A protein surface made of β-strands and loops poses two problems for a binder. Its nonpolar side chains must be covered closely enough to exclude water, while its charged groups and exposed backbone need partners to replace the water they lose. This site on large ribosomal subunit protein uL5 presents both, and the candidate binder is a helical miniprotein of 65 residues. All structures and binding outcomes described here are computed predictions, with no experimental measurement behind them.

Target sequence: MADQAYEPRLKTEYRERIRKSLKDRFGYSNEMQIPKLEKIVINMGVGEAVADSKKIQSAMADLAKIAGQKPVSTKARTSIAGFKLREGMTVGCKVTLRKDRMYEFLDRLITIALPRVKDFRGLKPTSFDGRGNYAMGLKEHIVFPEINYDQIDQIWGMDIIVTTTAKTDDEARELLKEFQFPFVQQ

Starting binder, the first running best: MDVKDVYIEIAEGASEEEIKKQLDELSAEELKSLFTMVQSMSSSQAEQYEKLVKEFLIEKIKEEQ

Folding the sequences together gives this model.
């Protein structure tokens, strides 16, 4: 049995094809100018955790299955007098994926999760921050294969931001297109 | 503070008061980008934040005229 150096499919695609495609398209002279994925932040805001810590633990368990990495809880940063929400109260959970886990998650998102979205018509090609970072949302986390619909406590929505090293939204959009992001065609 | 950082705080469920402070520091151009990003959100409070960002955008545009 030969030892095989494992590499996520999309990481191989980036190294072997996408870098060259972007260099040819944008005319980069320096290899360091070529855009790449930096990280993916996944957030599940549960809100109800203010009243029920079991829901936050359920959401964290589900996110851990999807991400392959243990998430952290997210907490309110400012107390508001007269309201139930106080500084330090848990309001959700998040996970930050980098390197191999980032590429593995992205592959499952594009090839499995997005095709399972009801009435999916494509990702919005304009949800960029002006500096090459992309934001998207999923209404139901059950679109991921790691989640067993019969065993979940609740259906949770997810907010995903893909951070890149691109300097402009146009470069970032082309990077994501090369990864086969299913943007709505205009 | 970067637009992406404000978006992440909204997604994490930061208080409306905290978000308002961040929105005051953004330019009209940055608020337009944030508005587009918030429209993509799935969180239960997305509609609330979309309205809030729109209000700040409108005010910022008036101030910059």
């Amino acid at each position: 049995m030969a030892d095989q150096a494992y590499e996520p499919r999309l990481k191989t695609e980036y190294r072997e094809r996408i870098r060259k495609s972007l260099k040819d398209r944008f005319g980069y002279s320096n290899e360091m100018q070529i855009p790449k994925l930096e990280k993916i932040v996944i957030n599940m805001g549960v809100g109800e955790a203010v009243a029920d810590s079991k829901k936050i633990q359920s959401a964290m368990a589900d996110l851990a299955k999807i991400a392959g990495q243990k998430p952290v809880s997210t907490k309110a940063r400012t107390s508001i007098a007269g309201f139930k929400l106080r500084e330090g109260m848990t309001v959700g959970c998040k996970v930050t994926l980098r390197k191999d886990r980032m590429y593995e998650f992205l592959d499952r998102l594009i090839t499995i999760a997005l095709p399972r979205v009801k009435d999916f018509r494509g990702l919005k090609p304009t949800s960029f921050d002006g500096r090459g970072n992309y934001a998207m949302g999923l209404k139901e986390h059950i679109v991921f294969p790691e989640i067993n619909y019969d065993q979940i406590d609740q259906i949770w929505g997810m907010d995903i931001i893909v951070t890149t090293t691109a300097k402009t939204d146009d470069e970032a959009r082309e990077l994501l297109k090369e990864f086969q992001f299913p943007f709505v065609q205009q | 503070m970067d637009v992406k950082d404000v978006y992440i705080e909204i997604a994490e469920g930061a208080s409306e008061e905290e978000i308002k402070k961040q929105l005051d520091e953004l330019s009209a151009e940055e608020l337009k980008s944030l508005f587009t990003m918030v429209q993509s959100m799935s969180s239960s409070q997305a509609e609330q934040y979309e309205k809030l960002v729109k209000e700040f955008l409108i005010e910022k545009i008036k101030e910059e005229q």

## Trial 1: Met41→Gly

Binder Met41 lies in a loop and rests against target Asp159. With glycine in its place, the design is predicted to bind far more weakly, and no reliable binding arrangement emerges. Glycine removes the side chain and frees the backbone, so both lost packing and a looser loop may contribute. The starting design remains the running best.

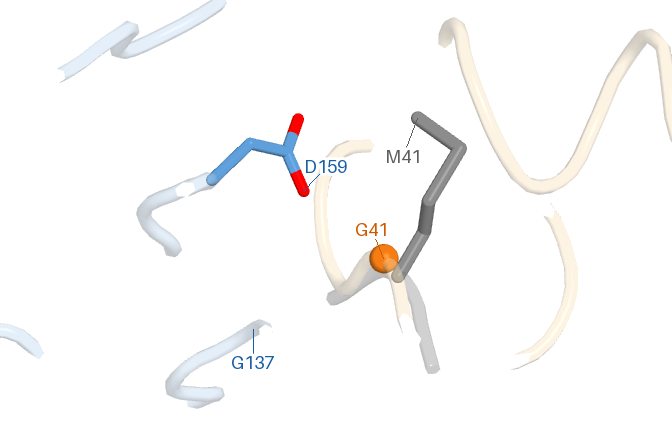
Met41→Gly, with the old side chain in gray, the new residue in orange, and target Gly137 and Asp159 in blue. Only one of the repeated predictions is pictured each time, with dashes for its possible hydrogen bonds; the discussion ignores those that don't recur across predictions.

## Trial 2: Asp2→Ala/Glu17→Gln

Asp2, in the binder's opening loop, forms a salt bridge with target Arg131, whereas Glu17 in helix 2 has no lasting partner. Predicted affinity falls when both are replaced, and the pair is dropped. Neither new residue keeps in contact with the target. The lost charge pair is the likeliest cause, although the two replacements are not tested separately.

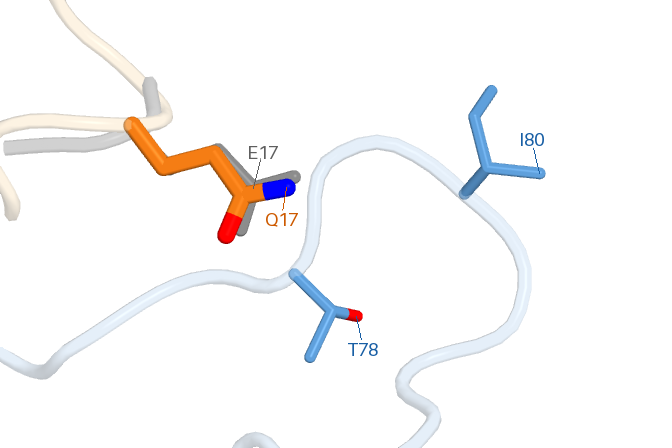
Glu17→Gln, shown with target Thr78 and Ile80.

## Trial 3: Glu18→Ile/Gln39→Val

Glu18 in binder helix 2 lies against target Arg77 and pairs with its charge, while Gln39 in helix 3 hydrogen-bonds to target Lys124. The variant is expected to be a weaker binder and is set aside. Ile18 still meets Arg77 but cannot form a salt bridge, and Val39 only grazes Lys124. Added packing elsewhere apparently fails to compensate for the lost polar interactions.

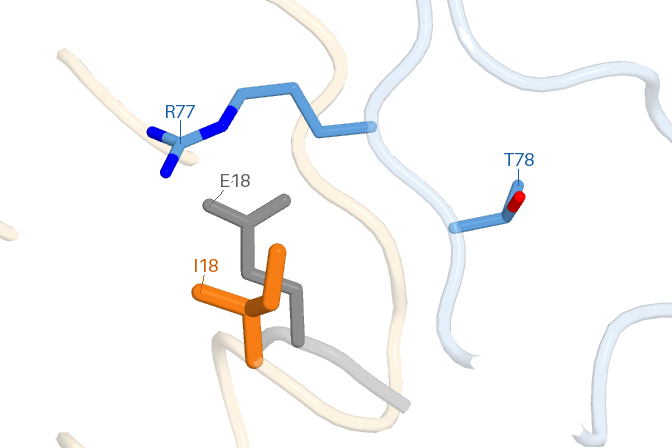
Glu18→Ile beside target Arg77 and Thr78.

## Trial 4: Tyr7→Ala/Ser42→Arg

Tyr7 in binder helix 1 covers target Ala135 and Ile161. Ser42, in a binder loop, nestles against target Gly137, Leu138 and Lys139, hydrogen-bonding to Asp159 and the backbones of Leu138 and Met158. The double replacement is predicted to bind more weakly and is not kept.

Ala7 scarcely reaches Ile161. Arg42 retains the packing, but of the hydrogen bonds only the one from its backbone to Asp159 survives, and the binder shifts position. Losing either the aromatic ring or the hydroxyl could account for the decline.

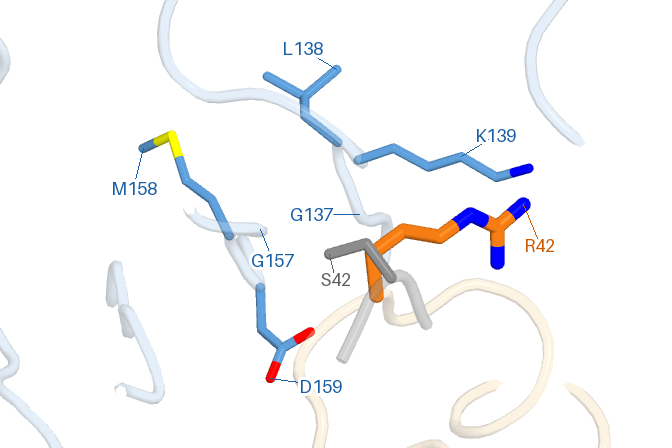
Ser42→Arg among target Gly137, Leu138, Lys139, Met158 and Asp159.

## Trial 5: Ile8→Val/Ala11→Ile

On binder helix 1, Ile8 touches target Ile161 and Ala11 touches target Asn43. This trial shrinks the first side chain and enlarges the second. Predicted affinity falls steeply, so the running best stands. The variant cannot be placed on the target with confidence. Crowding at position 11 is plausible, but reduced packing at position 8 may also matter.

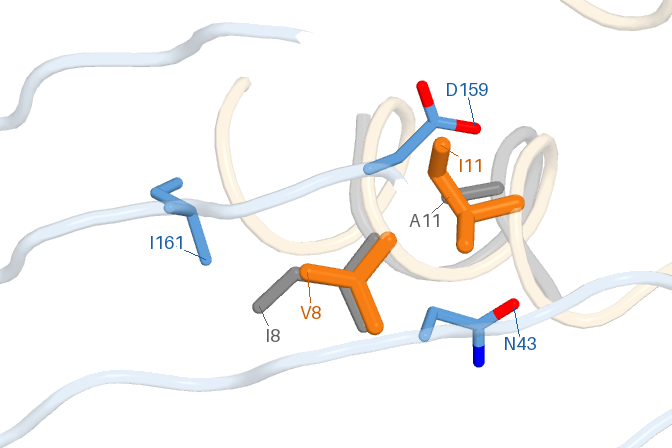
Ile8→Val/Ala11→Ile laid onto the earlier design's pose, with target Asn43, Asp159 and Ile161.

## Trial 6: Glu12→Ala

Glu12, also in binder helix 1, contacts target Thr74 and forms a salt bridge with target Lys94. Alanine leaves predicted affinity about the same, and the running best keeps its glutamate. Ala12 still lies against Thr74 and gains a backbone hydrogen bond to it. That bond may offset the lost salt bridge, or the bridge may contribute little.

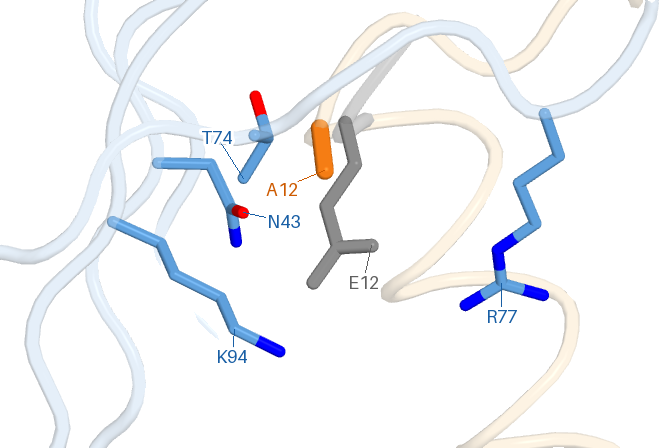
Glu12→Ala with target Asn43, Thr74, Arg77 and Lys94.

## Trial 7: Glu30→Arg/Gln39→Gly

Both positions belong to binder helix 3, where Glu30 brushes target Arg131 and Gln39 hydrogen-bonds to target Lys124. The resulting design is expected to be a much weaker binder and is discarded. It has no dependable bound structure to inspect. Arg30 might repel Arg131, while glycine removes a hydrogen-bonding side chain and tends to destabilize helices.

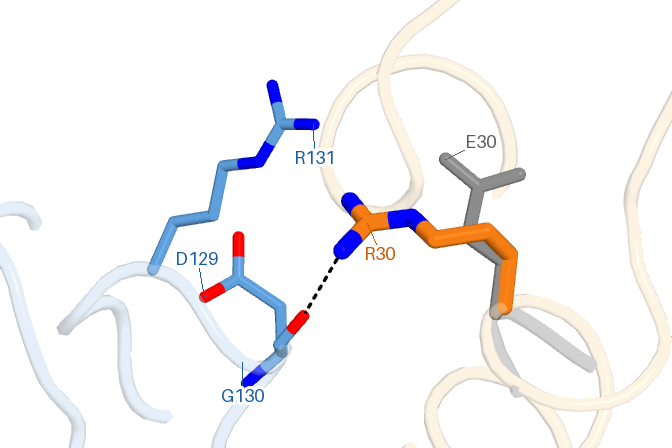
Glu30→Arg near target Asp129, Gly130 and Arg131.

## Trial 8: Ser42→His

Here binder Ser42, with its hydrogen bonds to target Leu138, Met158 and Asp159, is replaced alone. Predicted affinity falls, and serine stays. His42 touches Leu138 and Lys139 and keeps the backbone bond to Asp159, but loses the other hydrogen bonds. Arginine loses the same ones, suggesting that a small hydroxyl fits these partners in a way larger polar groups do not.

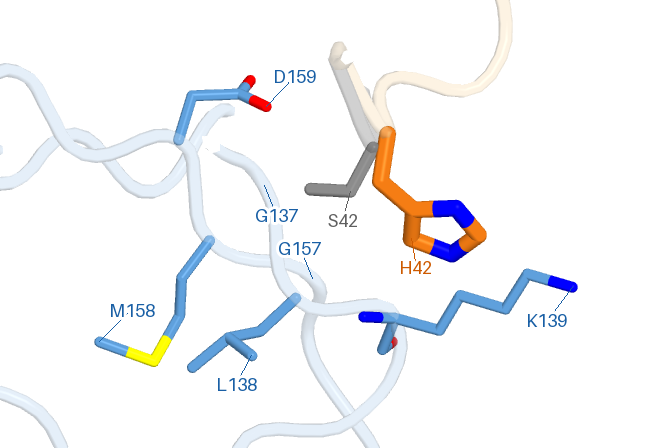
Ser42→His among target Leu138, Lys139, Met158 and Asp159.

## Trial 9: Ser40→Leu

Ser40 in binder helix 3 hydrogen-bonds to target Ser127 and makes a backbone-to-backbone bond with target Gly137. The leucine variant is predicted to bind more weakly and is not carried forward. It sits differently on the target, with Leu40 against Thr74 and Val91. A bulky nonpolar group probably suits the original polar setting poorly.

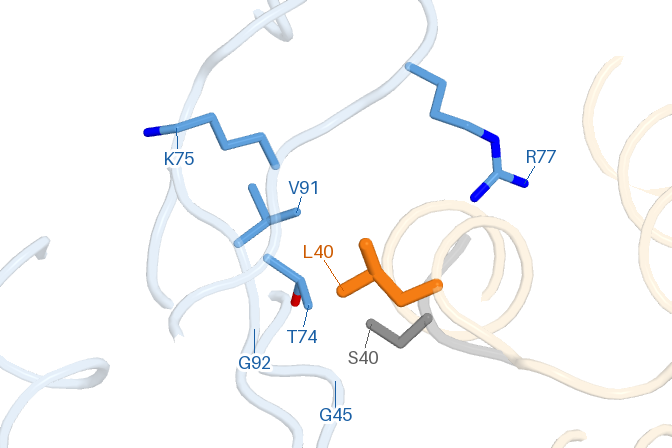
Ser40→Leu, with the old binder laid onto the new pose near target Thr74 and Val91.

## Trial 10: Glu18→Val

Binder Glu18, the packing and salt-bridge partner of target Arg77, now changes on its own. Predicted affinity is essentially unchanged, and the running best stays as it is. Val18 makes no persistent target contact, so the Arg77 interaction appears dispensable. This points toward Gln39→Val as the costly replacement in trial 3, although isoleucine and valine need not behave alike at position 18.

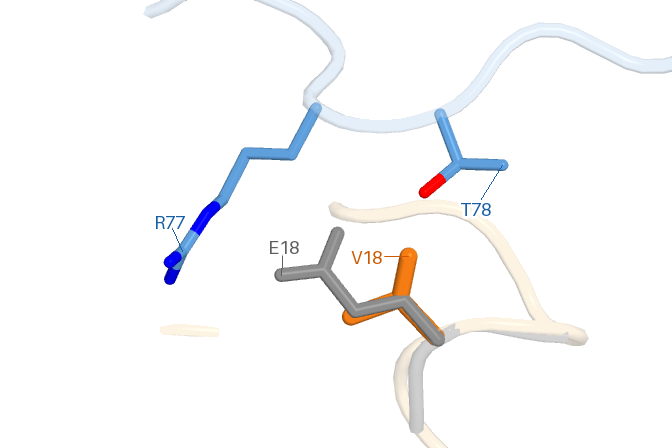
Glu18→Val, shown with target Arg77 and Thr78.

## Trial 11: Gly13→Ile

Gly13 occupies the loop after binder helix 1 and has no regular contact with the target. Isoleucine here causes a large fall in predicted affinity and is rejected. No convincing complex forms, and lost contacts at this position cannot explain why. Glycine may allow a turn in the binder that a β-branched residue resists.

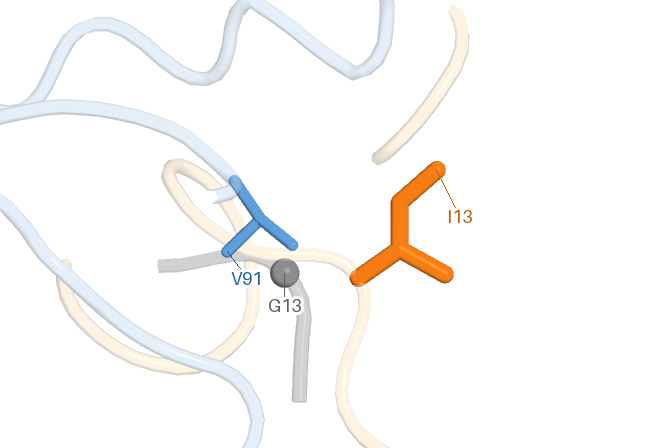
Gly13→Ile laid onto the earlier design's pose, with target Val91.

## Trial 12: Ala11→Leu

Binder Ala11, which meets target Asn43, is enlarged while Ile8 stays intact. This design is expected to be a far weaker binder, so alanine is retained. Its placement on the target is uncertain. Together with trial 5, the result suggests that position 11 has too little room for a large branched side chain.

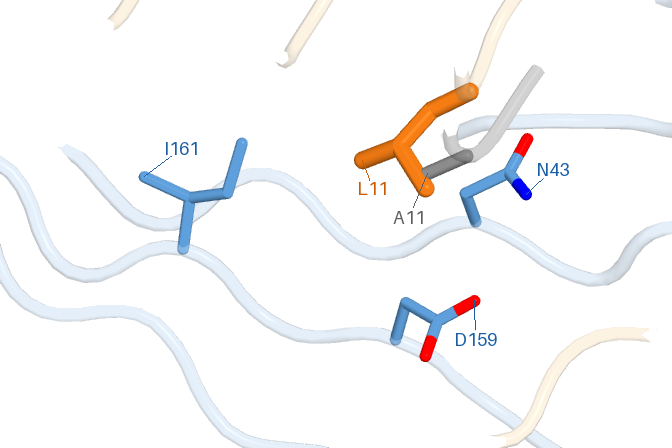
Ala11→Leu with target Asn43, Asp159 and Ile161.

## Trial 13: Ser33→His/Thr36→Asn

These residues of binder helix 3 face a target loop, Ser33 against Asp129 and Thr36 against Thr126 and Ser127. The variant is predicted to bind more tightly and becomes the running best, carrying both replacements forward.

His33 lies against target Asp129 and Gly130 and hydrogen-bonds to the backbones of Phe128 and Gly130. Asn36 makes backbone hydrogen bonds to target Lys124 and Ser127, and binder Glu12 adds packing against target Lys94. Satisfying more of the loop's polar groups probably helps, but neither replacement can be credited alone.

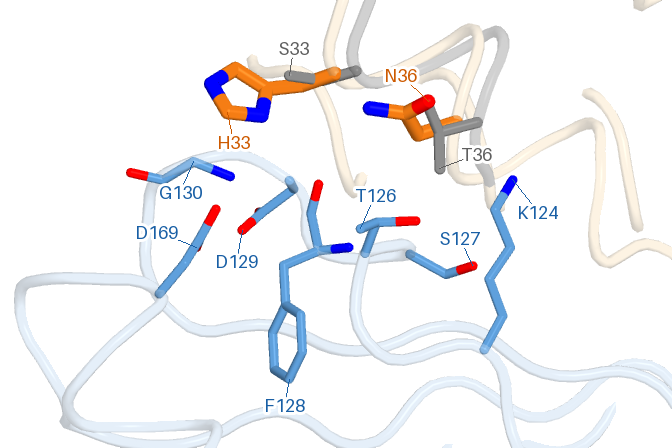
Ser33→His/Thr36→Asn beside target Lys124, Thr126, Ser127, Phe128, Asp129 and Gly130.

## Trial 14: Asn36→Phe/Ser40→Met

In the new running best, binder Asn36 hydrogen-bonds to target Lys124 and Ser127, and binder Ser40 to target Ser127 and Gly137. With large nonpolar residues at both positions, predicted affinity falls sharply, and neither is kept. The variant finds no well-defined position on the target. Its added bulk may obstruct the close approach those bonds require, consistent with leucine at position 40.

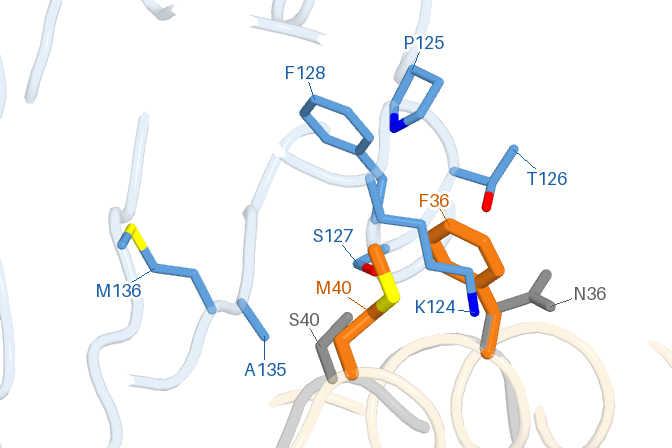
Asn36→Phe/Ser40→Met laid onto the earlier design's pose, with target Lys124, Thr126, Ser127 and Met136.

## Trial 15: Lys4→Gly/His33→Lys

Lys4 in binder helix 1 now touches target Asp129, Asn133, Ile161 and Thr163, while binder His33 bonds to the backbones of target Phe128 and Gly130. The design with both replaced is predicted to bind much more weakly and is dropped. No trustworthy pose results. Glycine may cost packing and helix stability, and a flexible lysine may not reproduce the hydrogen bonds of the histidine ring.

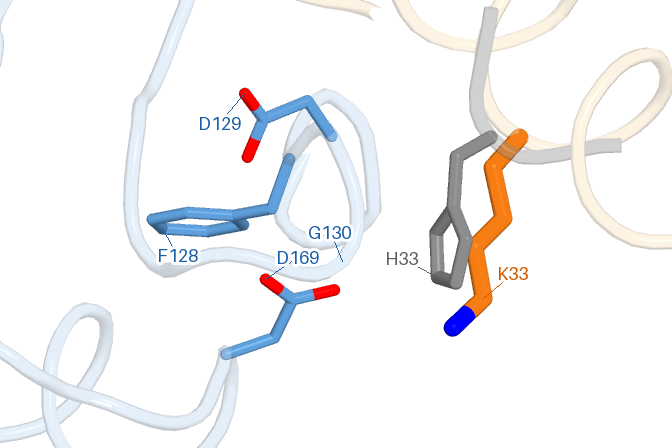
His33→Lys with target Phe128, Asp129, Gly130 and Asp169.

## Trial 16: Lys4→Leu

Binder Lys4, with the same target neighbors, is replaced alone by leucine. Predicted affinity rises, and this variant becomes the running best. Leu4 touches only target Asn133. Binder Ser42 gains contact with target Gly157, while binder Ala11 and Glu12 lose their packing against target Asn43 and Lys94, respectively. These contacts do not readily explain the gain. Leucine may stabilize the helix or avoid the cost of partly burying a charge.

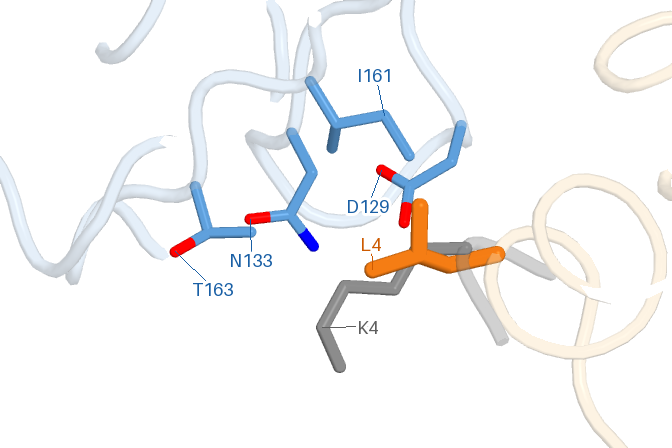
Lys4→Leu with target Asp129, Asn133, Ile161 and Thr163.

## The resulting design

The best design overall carries Lys4→Leu/Ser33→His/Thr36→Asn. It is predicted to bind far more tightly than the starting design, and its interface is modelled with confidence.

Final sequence: MDVLDVYIEIAEGASEEEIKKQLDELSAEELKHLFNMVQSMSSSQAEQYEKLVKEFLIEKIKEEQ

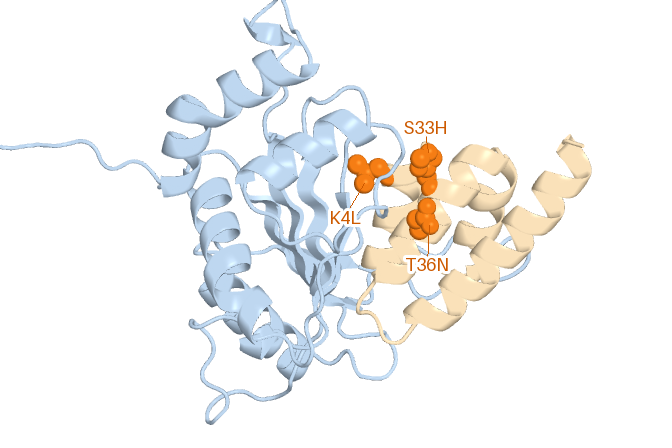
The final complex, with the target in pale blue, the binder in pale orange, and the side chains that differ from the start as orange spheres.

## What this target wants

The predictions favor a binder that combines hydrogen bonds along the target's loops with nonpolar cover over its strands. Binder His33, Asn36, Gln39 and Ser40 supply polar partners for the target loop running from Lys124 to Gly130, and a small hydroxyl-bearing Ser42 suits target Met158 and Asp159. Binder Tyr7, Ile8 and Met37 cover the patch around target Ala135 and Ile161, though their individual contributions are not isolated. Leucine is preferred to lysine at binder position 4, and methionine to glycine at position 41. The salt bridge from binder Asp2 to target Arg131 seems worth keeping, whereas those of binder Glu12 and Glu18 each appear optional.

The predictions disfavor bulky side chains at binder positions 11, 40 and 42, a β-branched residue in place of Gly13, and new glycines where a side chain already meets the target.